The target is 2-oxo-4-hydroxy-4-carboxy-5-ureidoimidazoline decarboxylase from Actinomycetes.

Target sequence: MPLALAEFNSAPAAELRPTLTACLAVPRWVDTVLEGRPYADFAALSKAADSATPLRRNEIRDAIAAHPRIGERPTSKGSDADWSRSEQSGVDNADEFAAANAEYEARFGHVFLVCASGRSGEELLANLRSRLGNDPETELDVAGAELAKIAQLRLAKAVTA

Starting minibinder: SYEFMLEIVSNMNDEEFYEFLQFLSEWGKIAAKNGTKKDAEIIKIILRVLKELKEKGNELDEYVAQFLFIIIDMLEKVLKKIEENQ

A model of the two together, with the target as the first chain:
């Protein structure tokens, strides 16, 4: 339920905390946004939220761990080299996405996160395939950058100018 | 109809919606091989509904949102395959 910016600026911090935590489950980020009030416009709010980024690695791990899992996800079947990043069969890319996600979770120990906005399904699958090759700490930093993008979109939906 | 389908799908929680997307994945594979003109018309309606929800995708669970975008791309290809087979 979106709030007008004026309501956001004047509401008790305790009432806003659940909404901001839903944007990004990082207490320091939430505190930064609350402490910067009042904001003249959404751009000022967005900039204040960005000032708490890049996220620290422990914050990223905690935020990912706080993200609920949706139902049963397919397990990895051992990703085969028979699928190519330059080729899409067209009708099996959902299976490829599920298998690559399971491989990602097995390798990195956390769910795959990417900001889907502005990307096609093919771009999302390519992002996942590319990131499977990252070393773990690089990947955590990349996941943190994606979380920050998701947080900005959620903030824009939560607070209207 | 589009409006009826949009109402039903929009009222799904994330788990129900994920299960619906899984159904569409399996149905889409079948339709790509054996789909009729009626299947193509249903896919067009579904695509219109899913694209509307894509514009609101940041309110979905991140995994479900990604899967939604994957399924949209898949169904567009299924539709193209059915139309090429006509």
């Amino acid at each position: 339920m979106p709030l007008a910016l004026a309501e956001f600026n004047s509401a008790p911090a305790a009432e806003l905390r659940p909404t901001l935590t839903a944007c990004l489950a990082v207490p320091r980020w939430v505190d930064t946004v609350l402490e910067g009030r009042p904001y003249a416009d959404f751009a000022a709010l967005s900039k204040a939220a960005d000032s708490a980024t890049p996220l620290r690695r422990n914050e990223i791990r905690d935020a990912i761990a706080a993200h609920p899992r949706i139902g049963e996800r397919p397990t990895s079947k051992g990703s085969d080299a028979d699928w190519s990043r330059s080729e899409q069969s067209g009708v099996d890319n959902a299976d490829e996405f599920a298998a690559a996600n399971a491989e990602y979770e097995a390798r990195f120990g956390h769910v795959f996160l990417v900001c889907a906005s502005g990307r096609s399904g093919e771009e999302l699958l390519a992002n996942l395939r590319s990131r499977l090759g990252n070393d773990p700490e690089t990947e955590l930093d990349v996941a943190g950058a994606e979380l920050a993008k998701i947080a900005q979109l959620r903030l824009a939906k939560a607070v209207t100018a | 109809s589009y409006e009826f389908m949009l109402e039903i799908v929009s009222n799904m929680n994330d788990e129900e919606f994920y299960e619906f997307l899984q159904f569409l994945s399996e149905w889409g594979k079948i339709a790509a091989k054996n789909g009729t003109k009626k299947d193509a018309e249903i896919i067009k309606i579904i695509l219109r509904v899913l694209k509307e929800l894509k514009e609101k995708g940041n309110e979905l669970d991140e995994y479900v949102a990604q899967f939604l975008f994957i399924i949209i791309d898949m169904l567009e290809k299924v539709l193209k395959k059915i139309e090429e087979n006509q």

Everything said here about structure and binding comes from computed predictions, not measurements.

## Candidate 1

We begin with N58->E and Y63->V in the binder. N58 only grazes the target, while Y63 lies against target R73, F97 and N101.

The predicted effect is strongly negative, and no reliable binding pose emerges. Valine may be too small to replace the ring, though N58->E could share the blame.

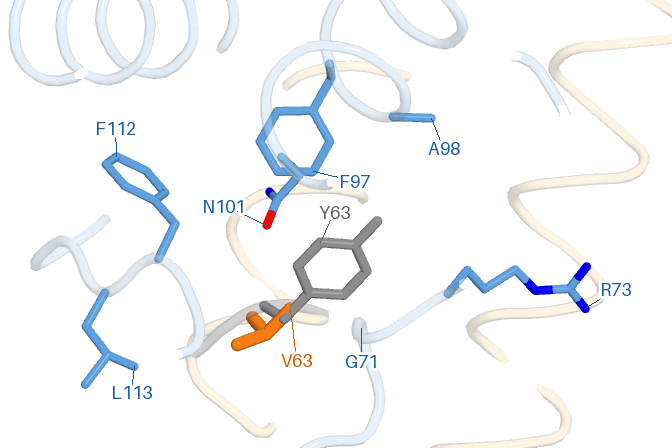
Y63->V near target R73, F97 and N101, with the old side chain gray, the new one orange and target residues blue. Dashes in these pictures mark polar contacts in a single prediction; the description keeps to bonds found in a majority of the models.

## Candidate 2

Next come K29->L, K77->E and K81->L. K29 and K77 form salt bridges with target D95 and E122 respectively, and K81 rests on target V91.

Here the predicted effect is negative. L29 and E77 touch target V91, but the salt bridges disappear, and the new packing probably cannot compensate.

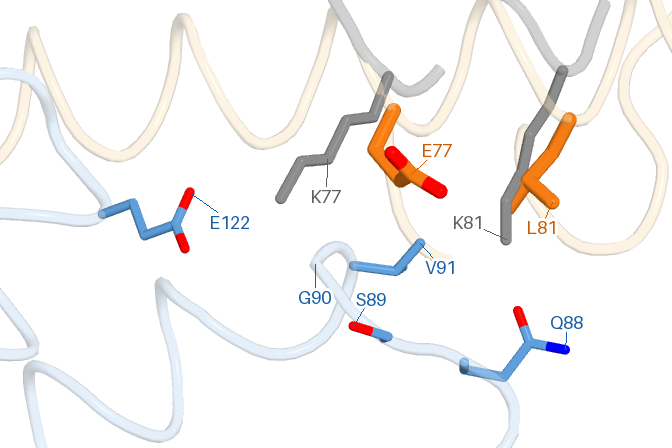
K77->E and K81->L near target G90, V91 and E122.

## Candidate 3

D14->N, E26->K and K29->Y all fall in helix 2. D14 brushes target I70, E26 sits near the similarly charged target D95, and K29 pairs with that aspartate.

Together they have a large negative predicted effect, leaving no trustworthy pose. Moving the lysine to position 26 apparently cannot rescue this combination.

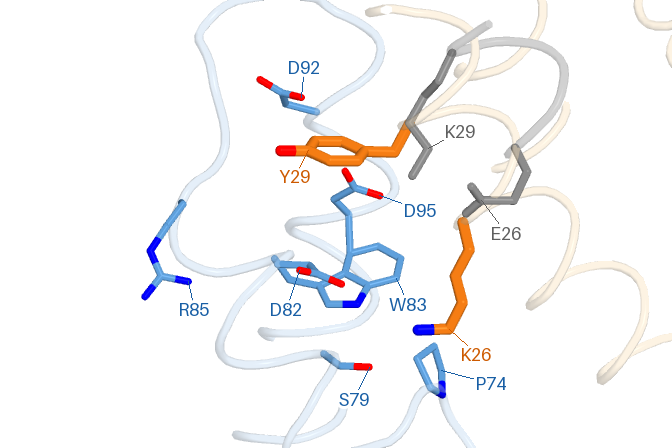
K29->Y and E26->K near target D92 and D95.

## Candidate 4

In helix 4 we try I70->V and M74->Q. The binder's I70 contacts target N93, A94, F97 and G121, and M74 leans on target V91.

The predicted effect is positive, making this the reference, the design to beat. V70 keeps most of its packing, while Q74 hydrogen-bonds to the target backbone at V91 and A94. An amide likely suits that exposed backbone better than methionine does.

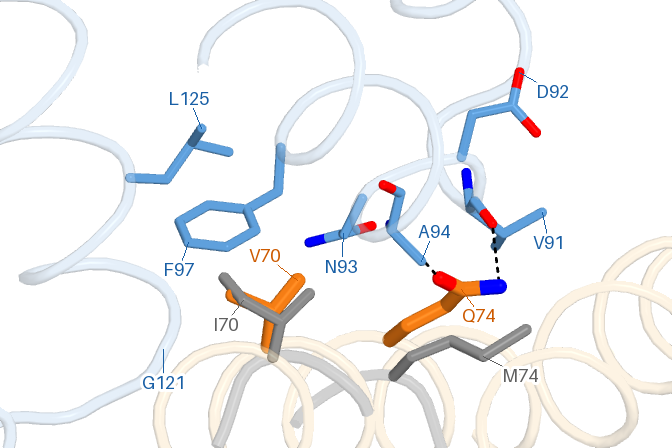
I70->V and M74->Q near target V91, N93, A94 and F97.

## Candidate 5

Now take E15->I, E62->K and K77->M. E15 touches target I70. E62 hydrogen-bonds to target H67, contacts I150 and pairs with R154, while K77 pairs with target E122.

We get a negative predicted effect. I15 loses steady contact, K62 turns to target I70, and M77 touches target G90. The salt bridges are gone, and target R154 may repel the new lysine.

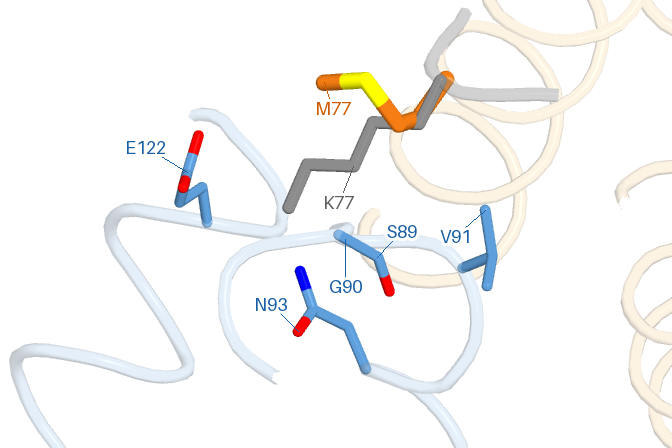
K77->M near target G90 and E122.

## Candidate 6

This candidate carries F69->Y, V70->Q and K81->I. F69 covers target A116 and L124, V70 meets target N93, F97 and G121, and K81 touches target V91.

Its predicted effect is negative. Y69 keeps the same partners, and I81 only skims target V91. Q70 gains a hydrogen bond to target G121's backbone, but Q74 loses its own to target A94. Perhaps a polar group fits poorly beside target F97.

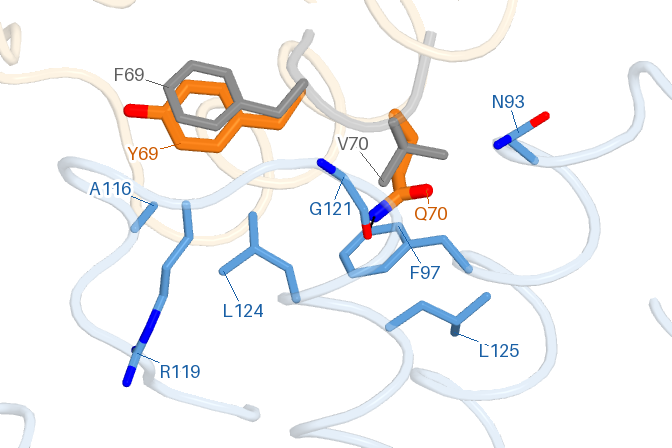
V70->Q and F69->Y near target F97, G121 and L124.

## Candidate 7

F69->Y returns, with Q22->K and D73->H. F69 lies on target A116 and L124, and Q22 has no lasting contact. D73 hydrogen-bonds to the backbone of target G121 and E122, close to E122's negative charge.

This time the predicted effect is positive, and the reference takes all three mutations. H73 nestles against target N93, G121 and E122, while positions 22 and 69 gain no partners. K77 trades its salt bridge for a hydrogen bond to target G90's backbone. Relief of charge repulsion at position 73 is a plausible explanation.

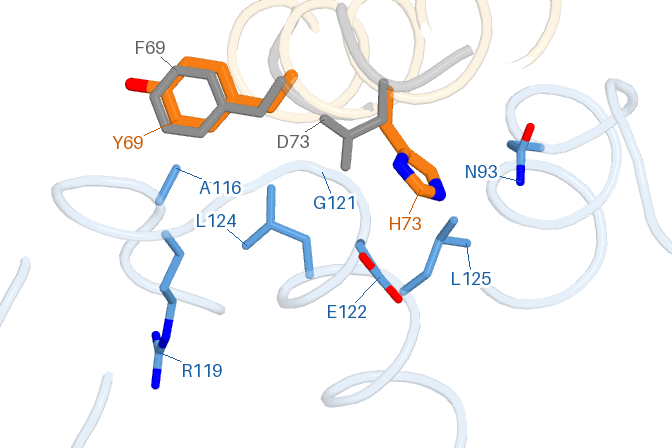
D73->H and F69->Y near target G121, E122 and L124.

## Candidate 8

Consider K54->F with E62->G. K54, in helix 3, is in faint contact with target R119 and S120, and E62 pairs with target R154.

The predicted effect is sharply negative, with no dependable pose. Glycine may loosen the start of helix 4, or phenylalanine may crowd the target loop.

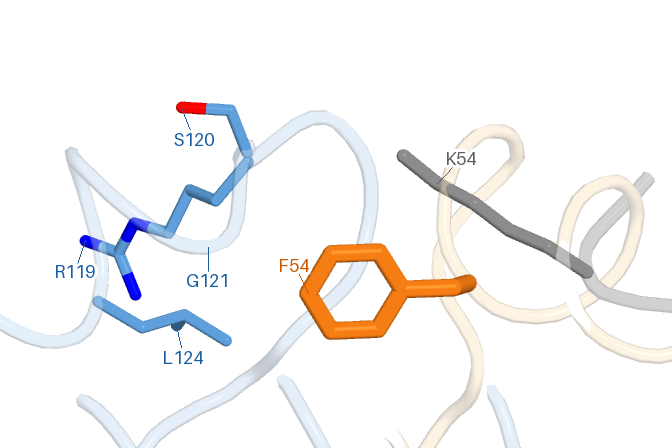
K54->F near target R119 and S120.

## Candidate 9

Here we have K54->A, Y69->M and H73->T. K54 skims target R119 and S120, Y69 covers target A116 and L124, and H73 meets target N93, G121 and E122.

A positive predicted effect makes this the reference. A54 has no steady contact, and M69 rests on target S120 and L124. T73 hydrogen-bonds to target G121's backbone, and K77 regains its salt bridge. Threonine seems to offer aspartate's hydrogen bonding without the repulsion.

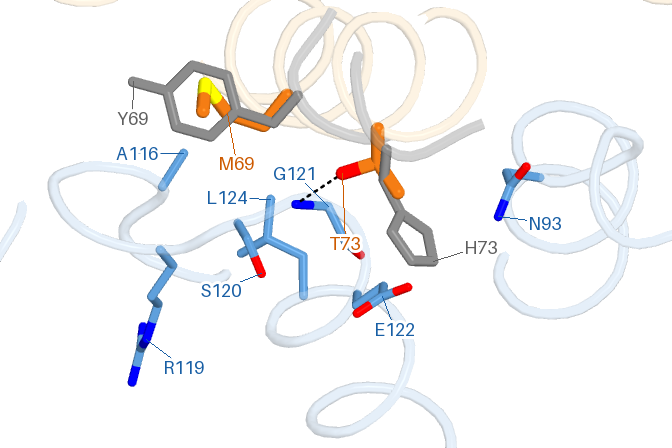
Y69->M and H73->T near target S120, G121, E122 and L124.

## Candidate 10

The mutations are D14->F, S25->Y and E62->F. D14 touches target I70, S25 grazes target A94, and E62 contacts target H67, I150 and R154.

For this set the predicted effect is heavily negative, and the binder finds no convincing pose. The added rings may be too bulky, but we cannot single one out.

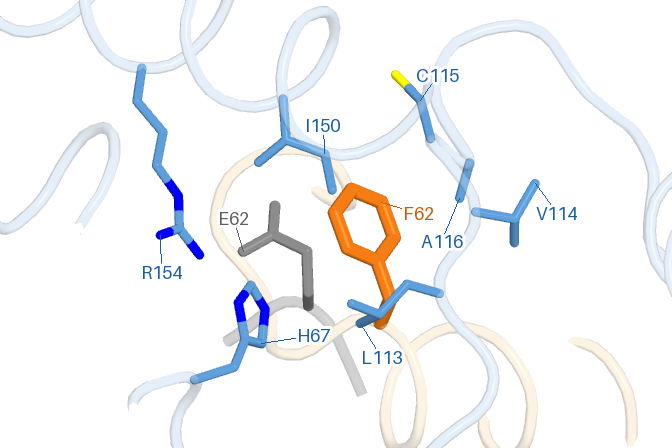
E62->F near target H67, I150 and R154.

## Candidate 11

Now we pair E62->P with A65->E. E62 lies against target H67 and I150 and forms a salt bridge with R154. A65 just reaches target A116.

The predicted effect comes out positive, and the reference adopts both. P62 fits against the same target residues without the salt bridge, while E65 remains marginal. Hydrogen bonds appear from the backbones of E55 and L60 to target K157 and R154 respectively, and from D61 to target H67. Proline is well tolerated at helix starts and may hold the preceding loop in place.

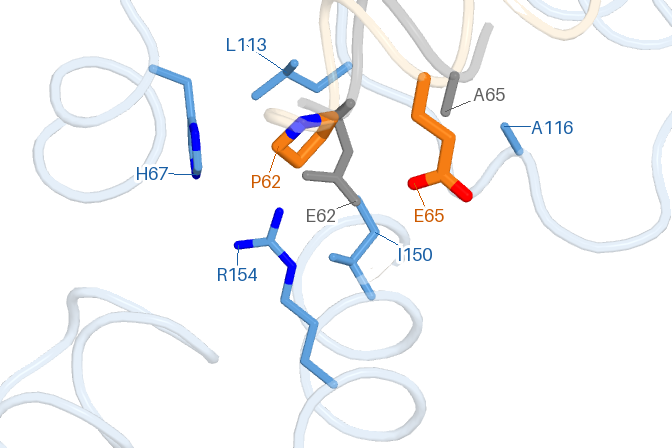
E62->P and A65->E near target H67, A116, I150 and R154.

## Candidate 12

Next are Y63->L, Q74->I and K81->Y. Y63 now hydrogen-bonds to target R69 and contacts target I70 and V111. Q74 bonds to the target backbone at V91, N93 and A94, while K81 brushes target S89 and V91.

The predicted effect is negative, and large. L63 shifts to target H67 and L113, I74 keeps its neighbors, and Y81 reaches target Q88 and S89. Neither leucine nor isoleucine has a side chain that can hydrogen-bond, which probably explains the loss.

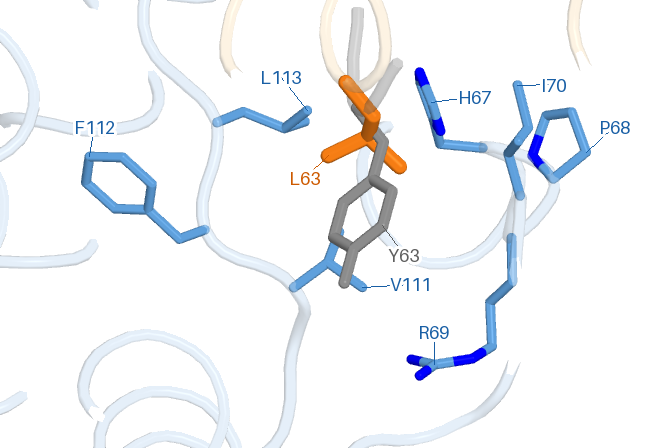
Y63->L near target H67, R69, I70 and V111.

## Candidate 13

We turn to E15->D, L60->M and V70->E. E15 grazes target I70, L60's backbone bonds to target R154, and V70 sits against target N93, F97 and G121.

A strongly negative predicted effect follows. The pose shifts: D15 loses contact, M60's backbone bonds to target K157, and E70 touches target F97 and hydrogen-bonds to N101. Burying a charge beside F97 likely displaces the helix.

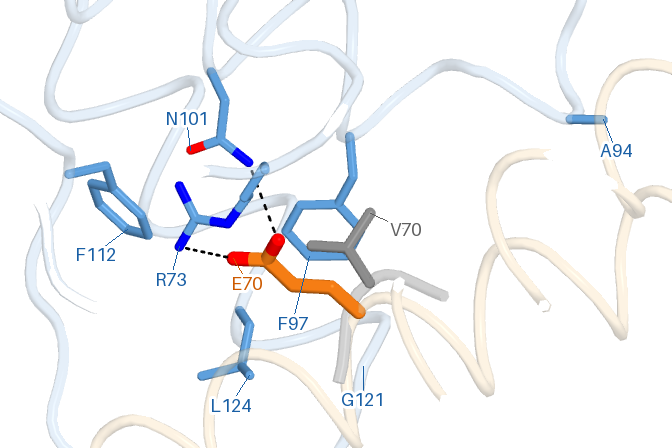
V70->E near target F97, N101 and G121.

## Candidate 14

This candidate combines P62->E with Q66->M. P62 contacts target H67, I150 and R154. Q66 lies against target F97, F112 and V114, hydrogen-bonding to the backbone of the latter pair.

Their predicted effect is negative. E62 restores its salt bridge and M66 adds contact with target L124, but the hydrogen bonds from positions 55, 60, 61 and 66 vanish. That network seems worth more than the gains.

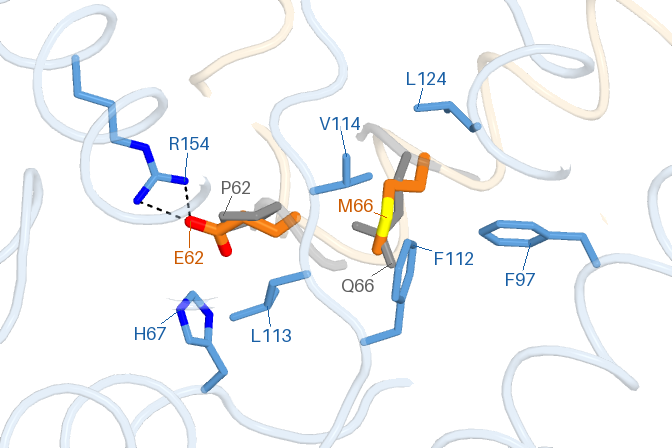
Q66->M and P62->E near target F112, V114 and R154.

## Candidate 15

Here the mutations are Y18->H, E55->R and L60->V. Y18 covers target I70 and G71, while the backbones of E55 and L60 bond to target K157 and R154 respectively.

The predicted effect proves negative. H18 and V60 keep only glancing contact, and R55 has no steady partner. A smaller ring may cover less surface, and arginine or branched valine may disturb the loop's fit.

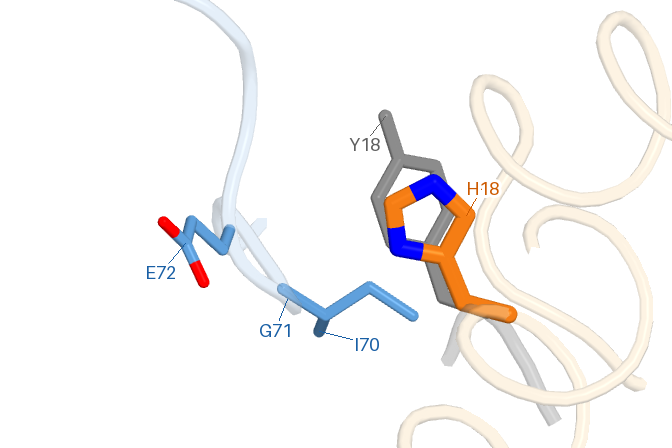
Y18->H near target I70, G71 and E72.

## What the target wants

Candidate 11 is the best overall, with a confidently modelled interface and a large predicted gain over the start. It carries Q22->K, K54->A, E62->P, A65->E, F69->M, I70->V, D73->T and M74->Q.

Final sequence: SYEFMLEIVSNMNDEEFYEFLKFLSEWGKIAAKNGTKKDAEIIKIILRVLKELAEKGNELDPYVEQFLMVIITQLEKVLKKIEENQ

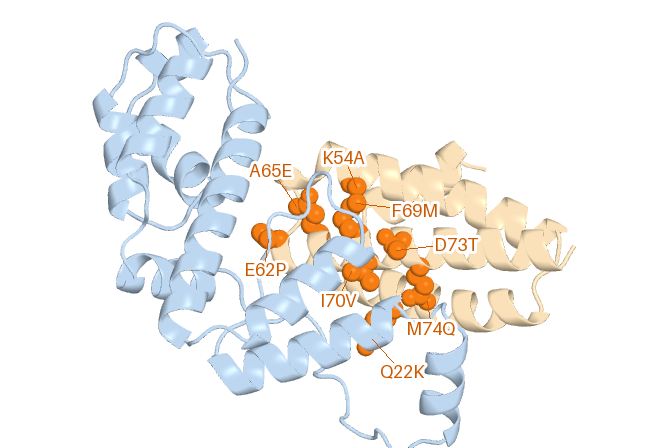
The final complex, with the target pale blue, the binder pale orange and side chains that differ from the start as orange spheres.

Mutations always came in groups, so preferences at single positions are inferences. The predictions favor an interface carried by helix 4, with proline at 62 against target H67, I150 and R154, and tyrosine at 63 reaching target R69. Glutamines at 66 and 74 satisfy exposed target backbone. Position 69 suits a hydrophobic side chain over target L124, position 70 a compact nonpolar one beside target F97, and position 73 a small, neutral hydrogen-bonding one near target G121 and E122.

Around that core, the predictions favor keeping Y18 on target I70, lysines at 29 and 77 opposite target D95 and E122, and the backbone contacts of E55 and L60. They argue against aliphatic replacements at 63, 66 or 74, glutamine or glutamate at 70, an acid at 73, and glycine, lysine or phenylalanine at 62.